# A nanobody against an XRE-family regulator

An arginine stands out at this site, offering both a positive charge and a long hydrocarbon stem to pack against. It sits on a helix, near a glutamate and several nonpolar side chains, in our target: a transcriptional regulator with an XRE-family helix-turn-helix domain, from Xanthomonadales.

Here is the target: MNQGELRVLASVSARNADDQTLRLCASEEEAIAVSLRLSGCHQTEIAKRMGISGAYLTMLKKGERTLTVKMARRLIEATGWNLVRQYRDLQSALRAAQGRPREMDRISYIASFSEAA

And here is the starting nanobody: QVQLVESGGGSVQAGGSLRLSCAASGSFDFKFMAGWFRQAPGKEREGVAALLSIFERTYYANSVKGRFTVSLDNAKNTVYLQMNSLKPEDTALYYCAADSKLTTNPLRPEEYAYWGQGTQVTVSA

Folding the sequences together gives this model.
Amino acid sequence: MNQGELRVLASVSARNADDQTLRLCASEEEAIAVSLRLSGCHQTEIAKRMGISGAYLTMLKKGERTLTVKMARRLIEATGWNLVRQYRDLQSALRAAQGRPREMDRISYIASFSEAA
Amino acid sequence: QVQLVESGGGSVQAGGSLRLSCAASGSFDFKFMAGWFRQAPGKEREGVAALLSIFERTYYANSVKGRFTVSLDNAKNTVYLQMNSLKPEDTALYYCAADSKLTTNPLRPEEYAYWGQGTQVTVSA
């Protein structure tokens, strides 16, 4: 995710998941599913808020459709949770660290994102 | 105010089965983290089984894998522990625990804020 995409996601007001919830996510698809469960709303209501069909939302959960930046924003707005943005930020930071002689302590790096709020 | 209440304990012969239940009072939601723990006299409290419902993941101590099953009934807001093929070594006071925070180590008792009073399970040879 590039800088412009990060800025678009950062402009959406919602709750942050805690560090342990973020660390438990194994994939973006899991972050989508967990966001839906955290919302406490039925999936059909979330799909309505996002302006998509329930079937399309199911395909996003399964990884059968790409979660675009605009669709990620709608998911955050509909669920009230930043988790997919948090997951993408973590993945982006991990990719940026790959070319260094020594990889940063992953736990320390996650903590610095939490403190930046 | 959250209260967790265990039930279903009792005495059974080795090879038997019991099903423990844990109900929450008030508006508590088991969707985050729930666990079963046990403590035999003179021993430390140990994790038995745990459920991270929003990740659809279960965790079991090696000593109970294949014999015990943890589950959640969302409609009843009740967590269960089905205990099959019970052994005398399973004799202990069993506790339900829960937390609204998640952890990567859900079988550790220090990760939980809310605890029940416990229900006794006694397995005779």

Every structure, and every verdict on binding, is computed rather than measured. Numbering runs sequentially along each chain, without an antibody scheme.

That arginine is Arg37. At the start, the binder's CDR2 loop meets it with Ile54 and Glu56, while Phe55 and Arg57 reach toward target Leu24 and Glu30. From CDR1, Phe32 rests on target Leu38. From CDR3, Leu102 and Thr104 lie against target Leu24. Each step modifies the best design so far, which we call the incumbent.

## CDR2 and CDR1 around target Arg37

We begin with S53P and I54L, and predicted affinity is higher. Binder Ser53 had no steady contact, whereas proline grazes target Arg37. Leu54 does what isoleucine did, making a backbone hydrogen bond to Arg37 and packing against Arg37 and Leu38. Proline may stiffen the loop, or leucine may fit more comfortably, but we cannot separate the two. Both swaps enter the incumbent.

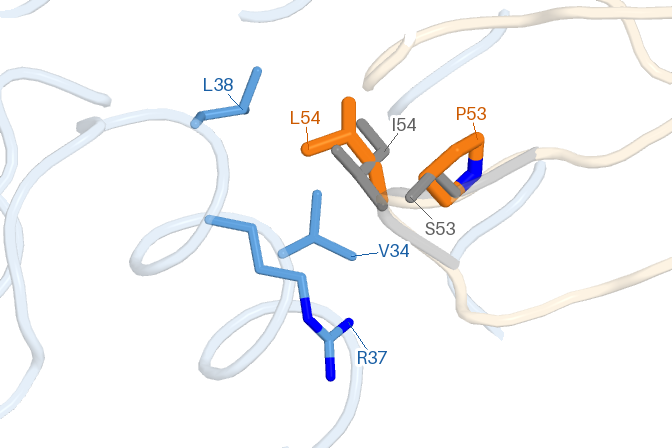
I54L and S53P, with old side chains in gray, new ones in orange, and target Val34, Arg37 and Leu38 in blue. Here and below, any dashes link polar atoms that lie close in one sampled model; the text counts only contacts that most of the models share.

Next come K31I, E56D and N105R, which the calculation disfavors. Binder Lys31, in CDR1, brushed target Arg37 and Leu38, and isoleucine loses that touch. Asp56 keeps the salt bridge to Arg37 but, one carbon shorter than glutamate, no longer packs against it. Position 105 in CDR3 has no steady contact either way. Either loss could matter, and the incumbent stays.

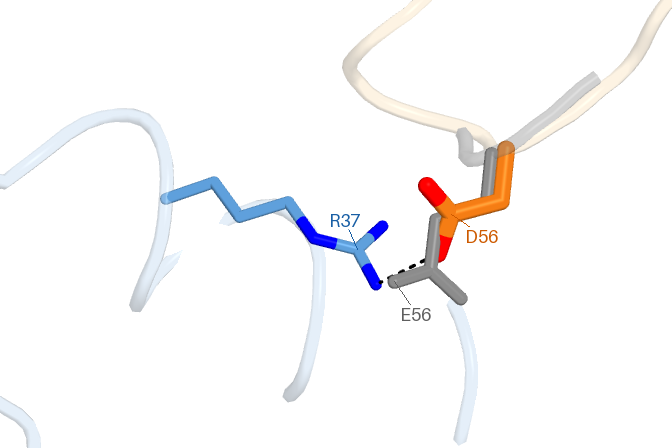
E56D beside target Arg37.

## The flanks at target Gln20 and Leu38

With K31S and L102N, predicted affinity is lower. The light contacts of Lys31 go again. Binder Leu102 lay against target Thr21 and Leu24, while asparagine only skims Gln20. The pose shifts, bringing binder Phe32 and Thr103 onto Leu24. A polar amide is plausibly a poor partner for this largely nonpolar patch, although the serine may share the blame. Neither swap is kept.

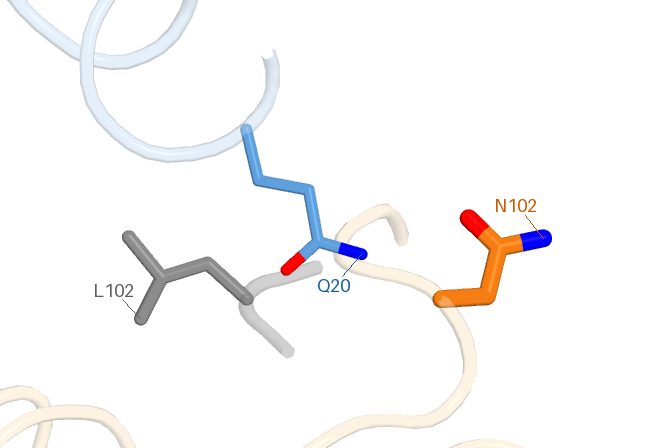
L102N near target Gln20, with the old binder laid onto the new pose.

The combination F32P, L54S and Y59A is predicted to be severely damaging. In the incumbent, Phe32 and Leu54 both cover target Leu38, while Tyr59 makes no steady contact. The variant cannot be placed reliably, so we have no new contacts to inspect. Removing two hydrophobic partners of Leu38 is a reasonable explanation, and proline might also distort CDR1. We keep the incumbent.

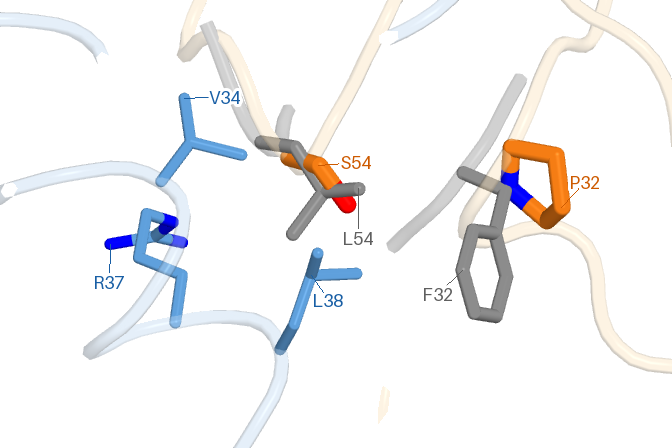
L54S and F32P beside target Val34, Arg37 and Leu38.

Now a single swap in CDR3, K101D, which is disfavored. The lysine only brushed target Gln20, and aspartate has no steady contact. So small a contact hardly explains the result. Perhaps the new negative charge is repelled by target Asp18 nearby, but that is inference. Lys101 remains.

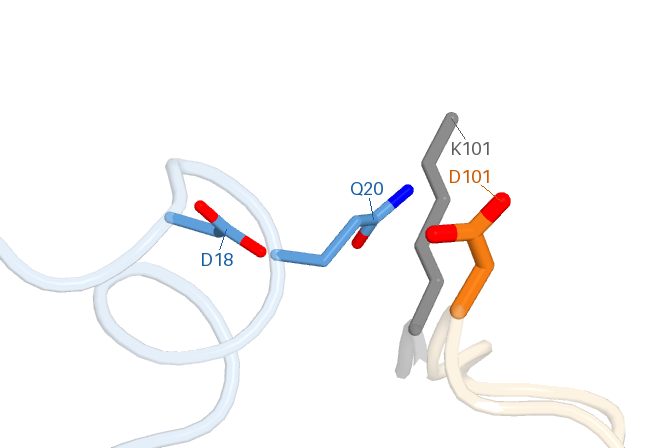
K101D with target Asp18 and Gln20.

## CDR2 from target Leu24 to Arg37

Take L52F with R57W, and predicted affinity is far lower. Binder Leu52 had only a glancing contact with target Leu24. Arg57, however, donated a hydrogen bond to the Leu24 backbone and formed a salt bridge with target Glu30. No dependable pose emerges for the variant. Tryptophan cannot supply that charge, and two new rings may crowd the loop. Both are set aside.

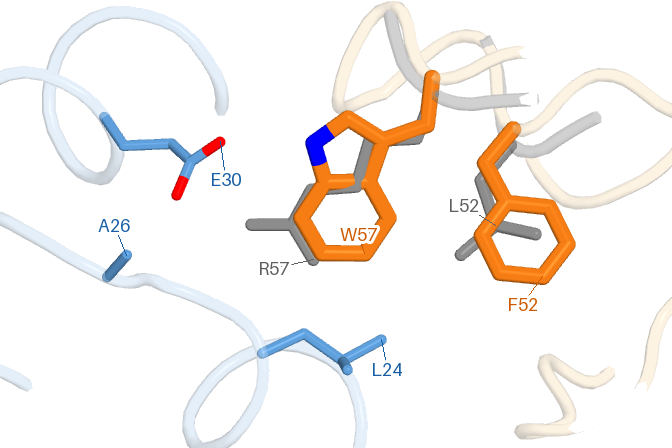
R57W and L52F with target Leu24, Ala26 and Glu30.

R57Y, on its own, is predicted to be damaging. Tyrosine hydrogen-bonds to target Glu30 and packs against it, but the salt bridge and the bond to the Leu24 backbone are gone. This suggests that a neutral hydrogen bond cannot replace arginine's charged tip, which serves two partners at once. Arg57 stays.

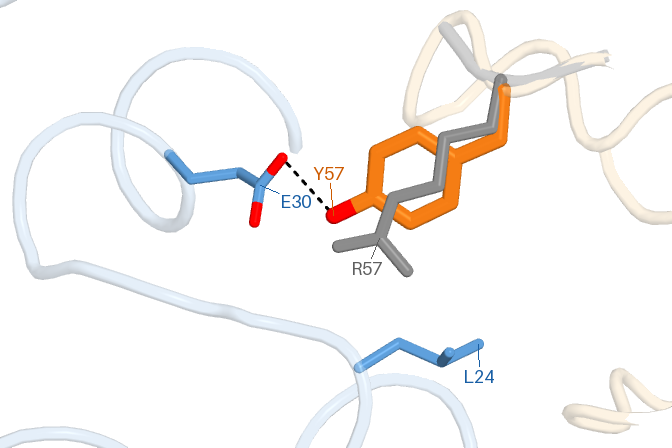
R57Y with target Leu24 and Glu30, the old binder laid onto the new pose.

The next swap is F55I, and the calculation strongly disfavors it. Binder Phe55 spreads across target Thr21, Leu24, Cys25, Glu30 and Val34, in the middle of the site. With isoleucine there is no trustworthy placement. Being hydrophobic is apparently insufficient here: a smaller, branched side chain probably cannot span the surface that the flat ring covers. We retain phenylalanine.

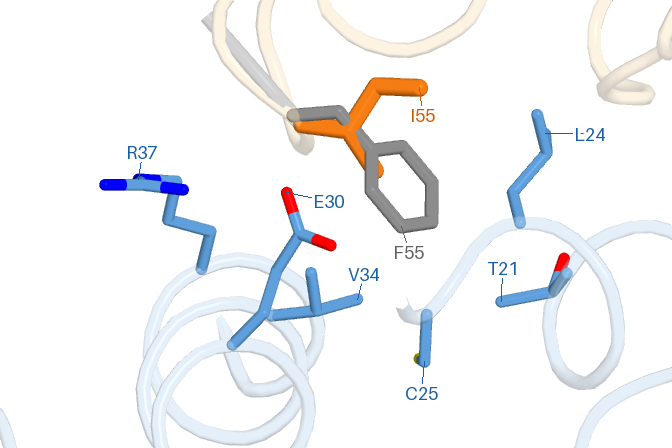
F55I among target Thr21, Leu24, Cys25, Glu30, Val34 and Arg37, with the variant laid onto the earlier pose.

K31I and E56D now return without the swap at 105, and predicted affinity is again lower than the incumbent's. Ile31 has no steady contact, and this time Asp56 merely grazes target Arg37, giving up both packing and salt bridge. So the pair is unfavorable even without N105R, though we cannot apportion the cost. It is dropped.

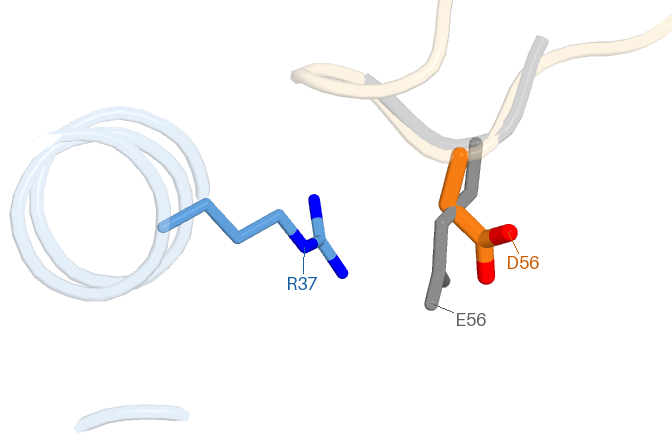
E56D next to target Arg37.

## CDR3 and its neighboring loops

L54Y, Y59I and T103I together are predicted to do heavy damage. Binder Leu54 fitted against target Arg37 and Leu38, Thr103 lightly touched Gln20 and Leu24, and Tyr59 had no steady partner. The variant's pose is uncertain. Tyrosine may be too bulky at 54, or the other swaps may disturb the loops. The incumbent is unchanged.

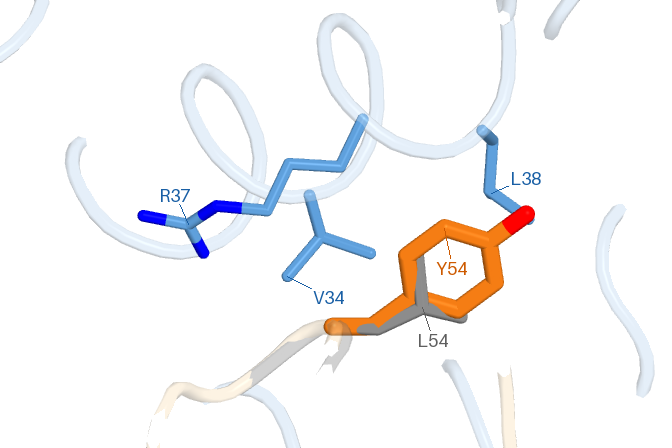
L54Y by target Val34, Arg37 and Leu38, with the variant laid onto the earlier pose.

For F55E, R57Y and L102Y, predicted affinity falls steeply. This step replaces the central ring with an acid near target Glu30, removes the arginine that paired with Glu30, and enlarges the side chain facing Thr21 and Leu24. No reliable complex results. Lost packing and charge repulsion are likely contributors, and R57Y was already disfavored alone. None is carried forward.

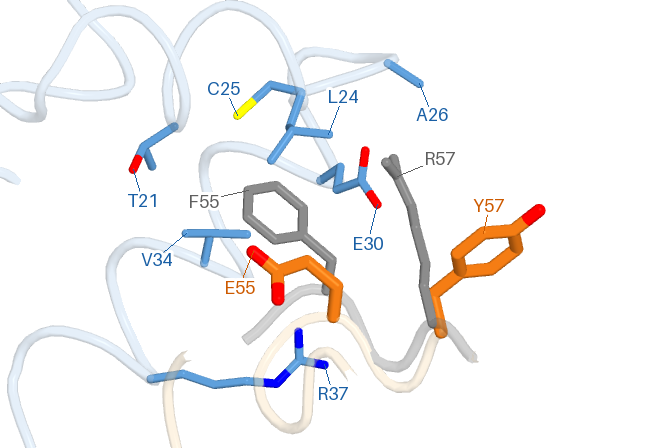
F55E and R57Y with target residues including Leu24, Glu30 and Val34, the variant laid onto the earlier pose.

L102V is predicted to be advantageous. Valine preserves leucine's packing against target Thr21 and Leu24 and adds Gln20. How can a smaller residue touch more? Its compact, branched shape may let CDR3 settle closer while remaining nonpolar. That would also fit the disfavored combinations containing polar asparagine or bulky tyrosine here. Val102 joins the incumbent.

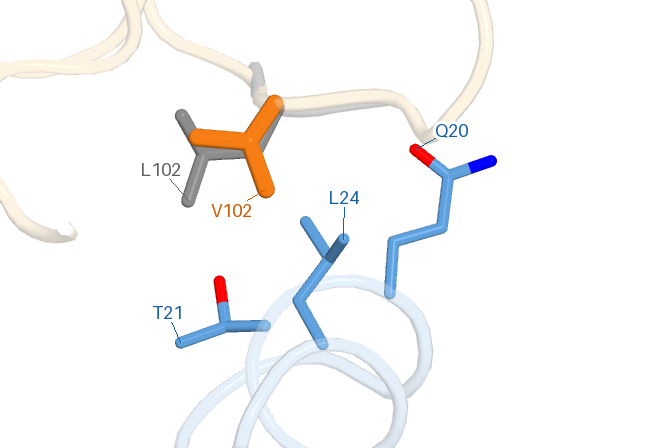
L102V with target Gln20, Thr21 and Leu24.

Against this incumbent, F32W, L54W and T103L are strongly disfavored. Binder Phe32 and Leu54 shared target Leu38, while Thr103 skimmed Gln20 and Leu24. The variant yields no convincing pose, so we can only suspect that two tryptophans overfill the space around Leu38. All three swaps are discarded.

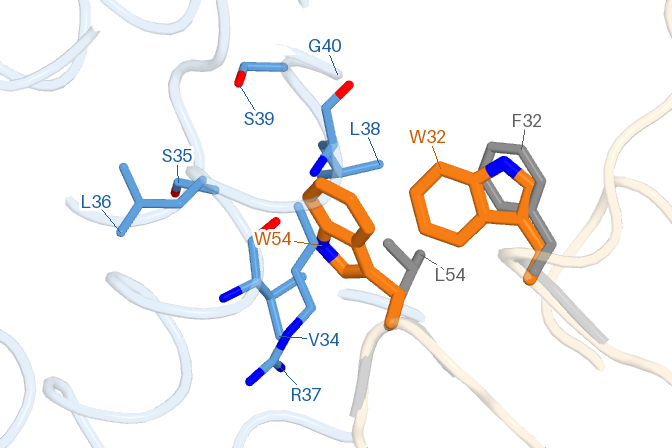
L54W and F32W along target Val34 to Gly40, with the variant laid onto the earlier pose.

Pairing L54Y with R57I gives much lower predicted affinity. Isoleucine's side chain can reproduce neither arginine's salt bridge to target Glu30 nor its hydrogen bond to the Leu24 backbone, and tyrosine again adds bulk beside Arg37 and Leu38. Placement is unreliable, and either swap could be responsible. The incumbent holds.

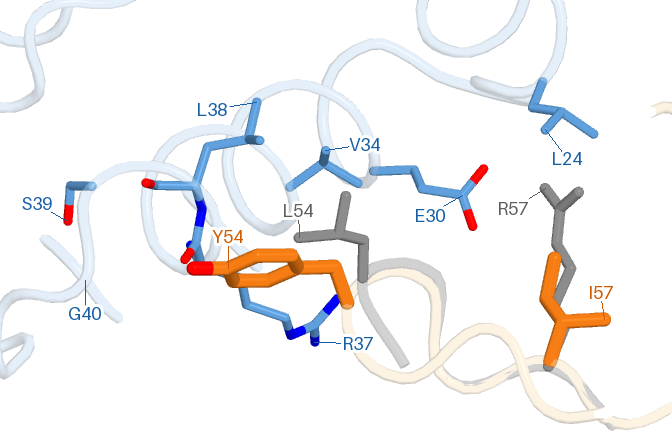
L54Y and R57I with target residues including Leu24, Glu30, Arg37 and Leu38, the variant laid onto the earlier pose.

M33L, E56D and T104D, taken together, are favored by the calculation. Binder position 33, in CDR1, has no steady contact before or after. Asp56 trades packing and a salt bridge for a faint touch on target Arg37, and Asp104 only brushes Leu24, where threonine packed. The contacts therefore do not explain the gain, and no single swap can claim it. Notice that E56D also appeared in two disfavored steps, both with K31I. All three swaps are adopted.

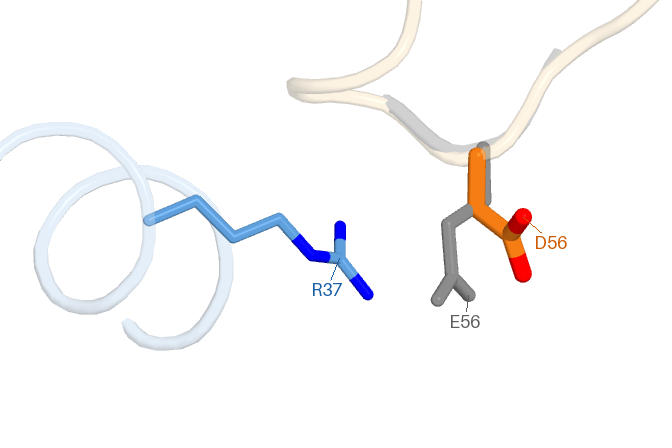
E56D alongside target Arg37.

## The whole interface

The best design overall carries M33L, S53P, I54L, E56D, L102V and T104D. Its predicted affinity is far higher than that of the starting nanobody, and its interface is modelled with confidence.

Its sequence is: QVQLVESGGGSVQAGGSLRLSCAASGSFDFKFLAGWFRQAPGKEREGVAALLPLFDRTYYANSVKGRFTVSLDNAKNTVYLQMNSLKPEDTALYYCAADSKVTDNPLRPEEYAYWGQGTQVTVSA

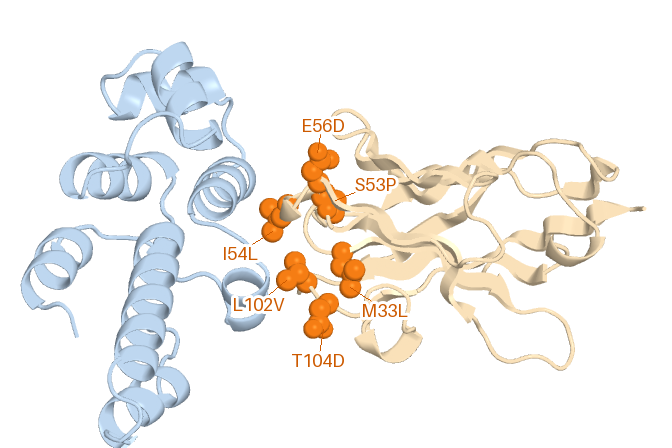
The final complex, with the target in pale blue, the binder in pale orange, and side chains that differ from the start as orange spheres.

So what does this target want from a binder? At the center, the predictions favor a phenylalanine ring at binder position 55, spanning the surface between target Leu24 and Val34, and arginine at 57, engaging both Glu30 and the Leu24 backbone. At 102 they favor compact, nonpolar valine against target Gln20, Thr21 and Leu24. Single swaps support each of these preferences, as well as lysine over aspartate at 101.

Around target Arg37 and Leu38, the evidence comes from combined swaps and is less specific. The favored arrangement has binder Leu54, with its backbone hydrogen bond to Arg37, alongside Phe32 on Leu38. It also retains Lys31, which in the final model hydrogen-bonds to the Leu38 backbone. The salt bridge from position 56 appears dispensable, at least in this combination.

The predictions argue against removing the ring at 55 or the positive charge at 57. More tentatively, they discourage polar or bulky residues at 102, and either enlarging or stripping away the hydrophobic side chains at 32 and 54.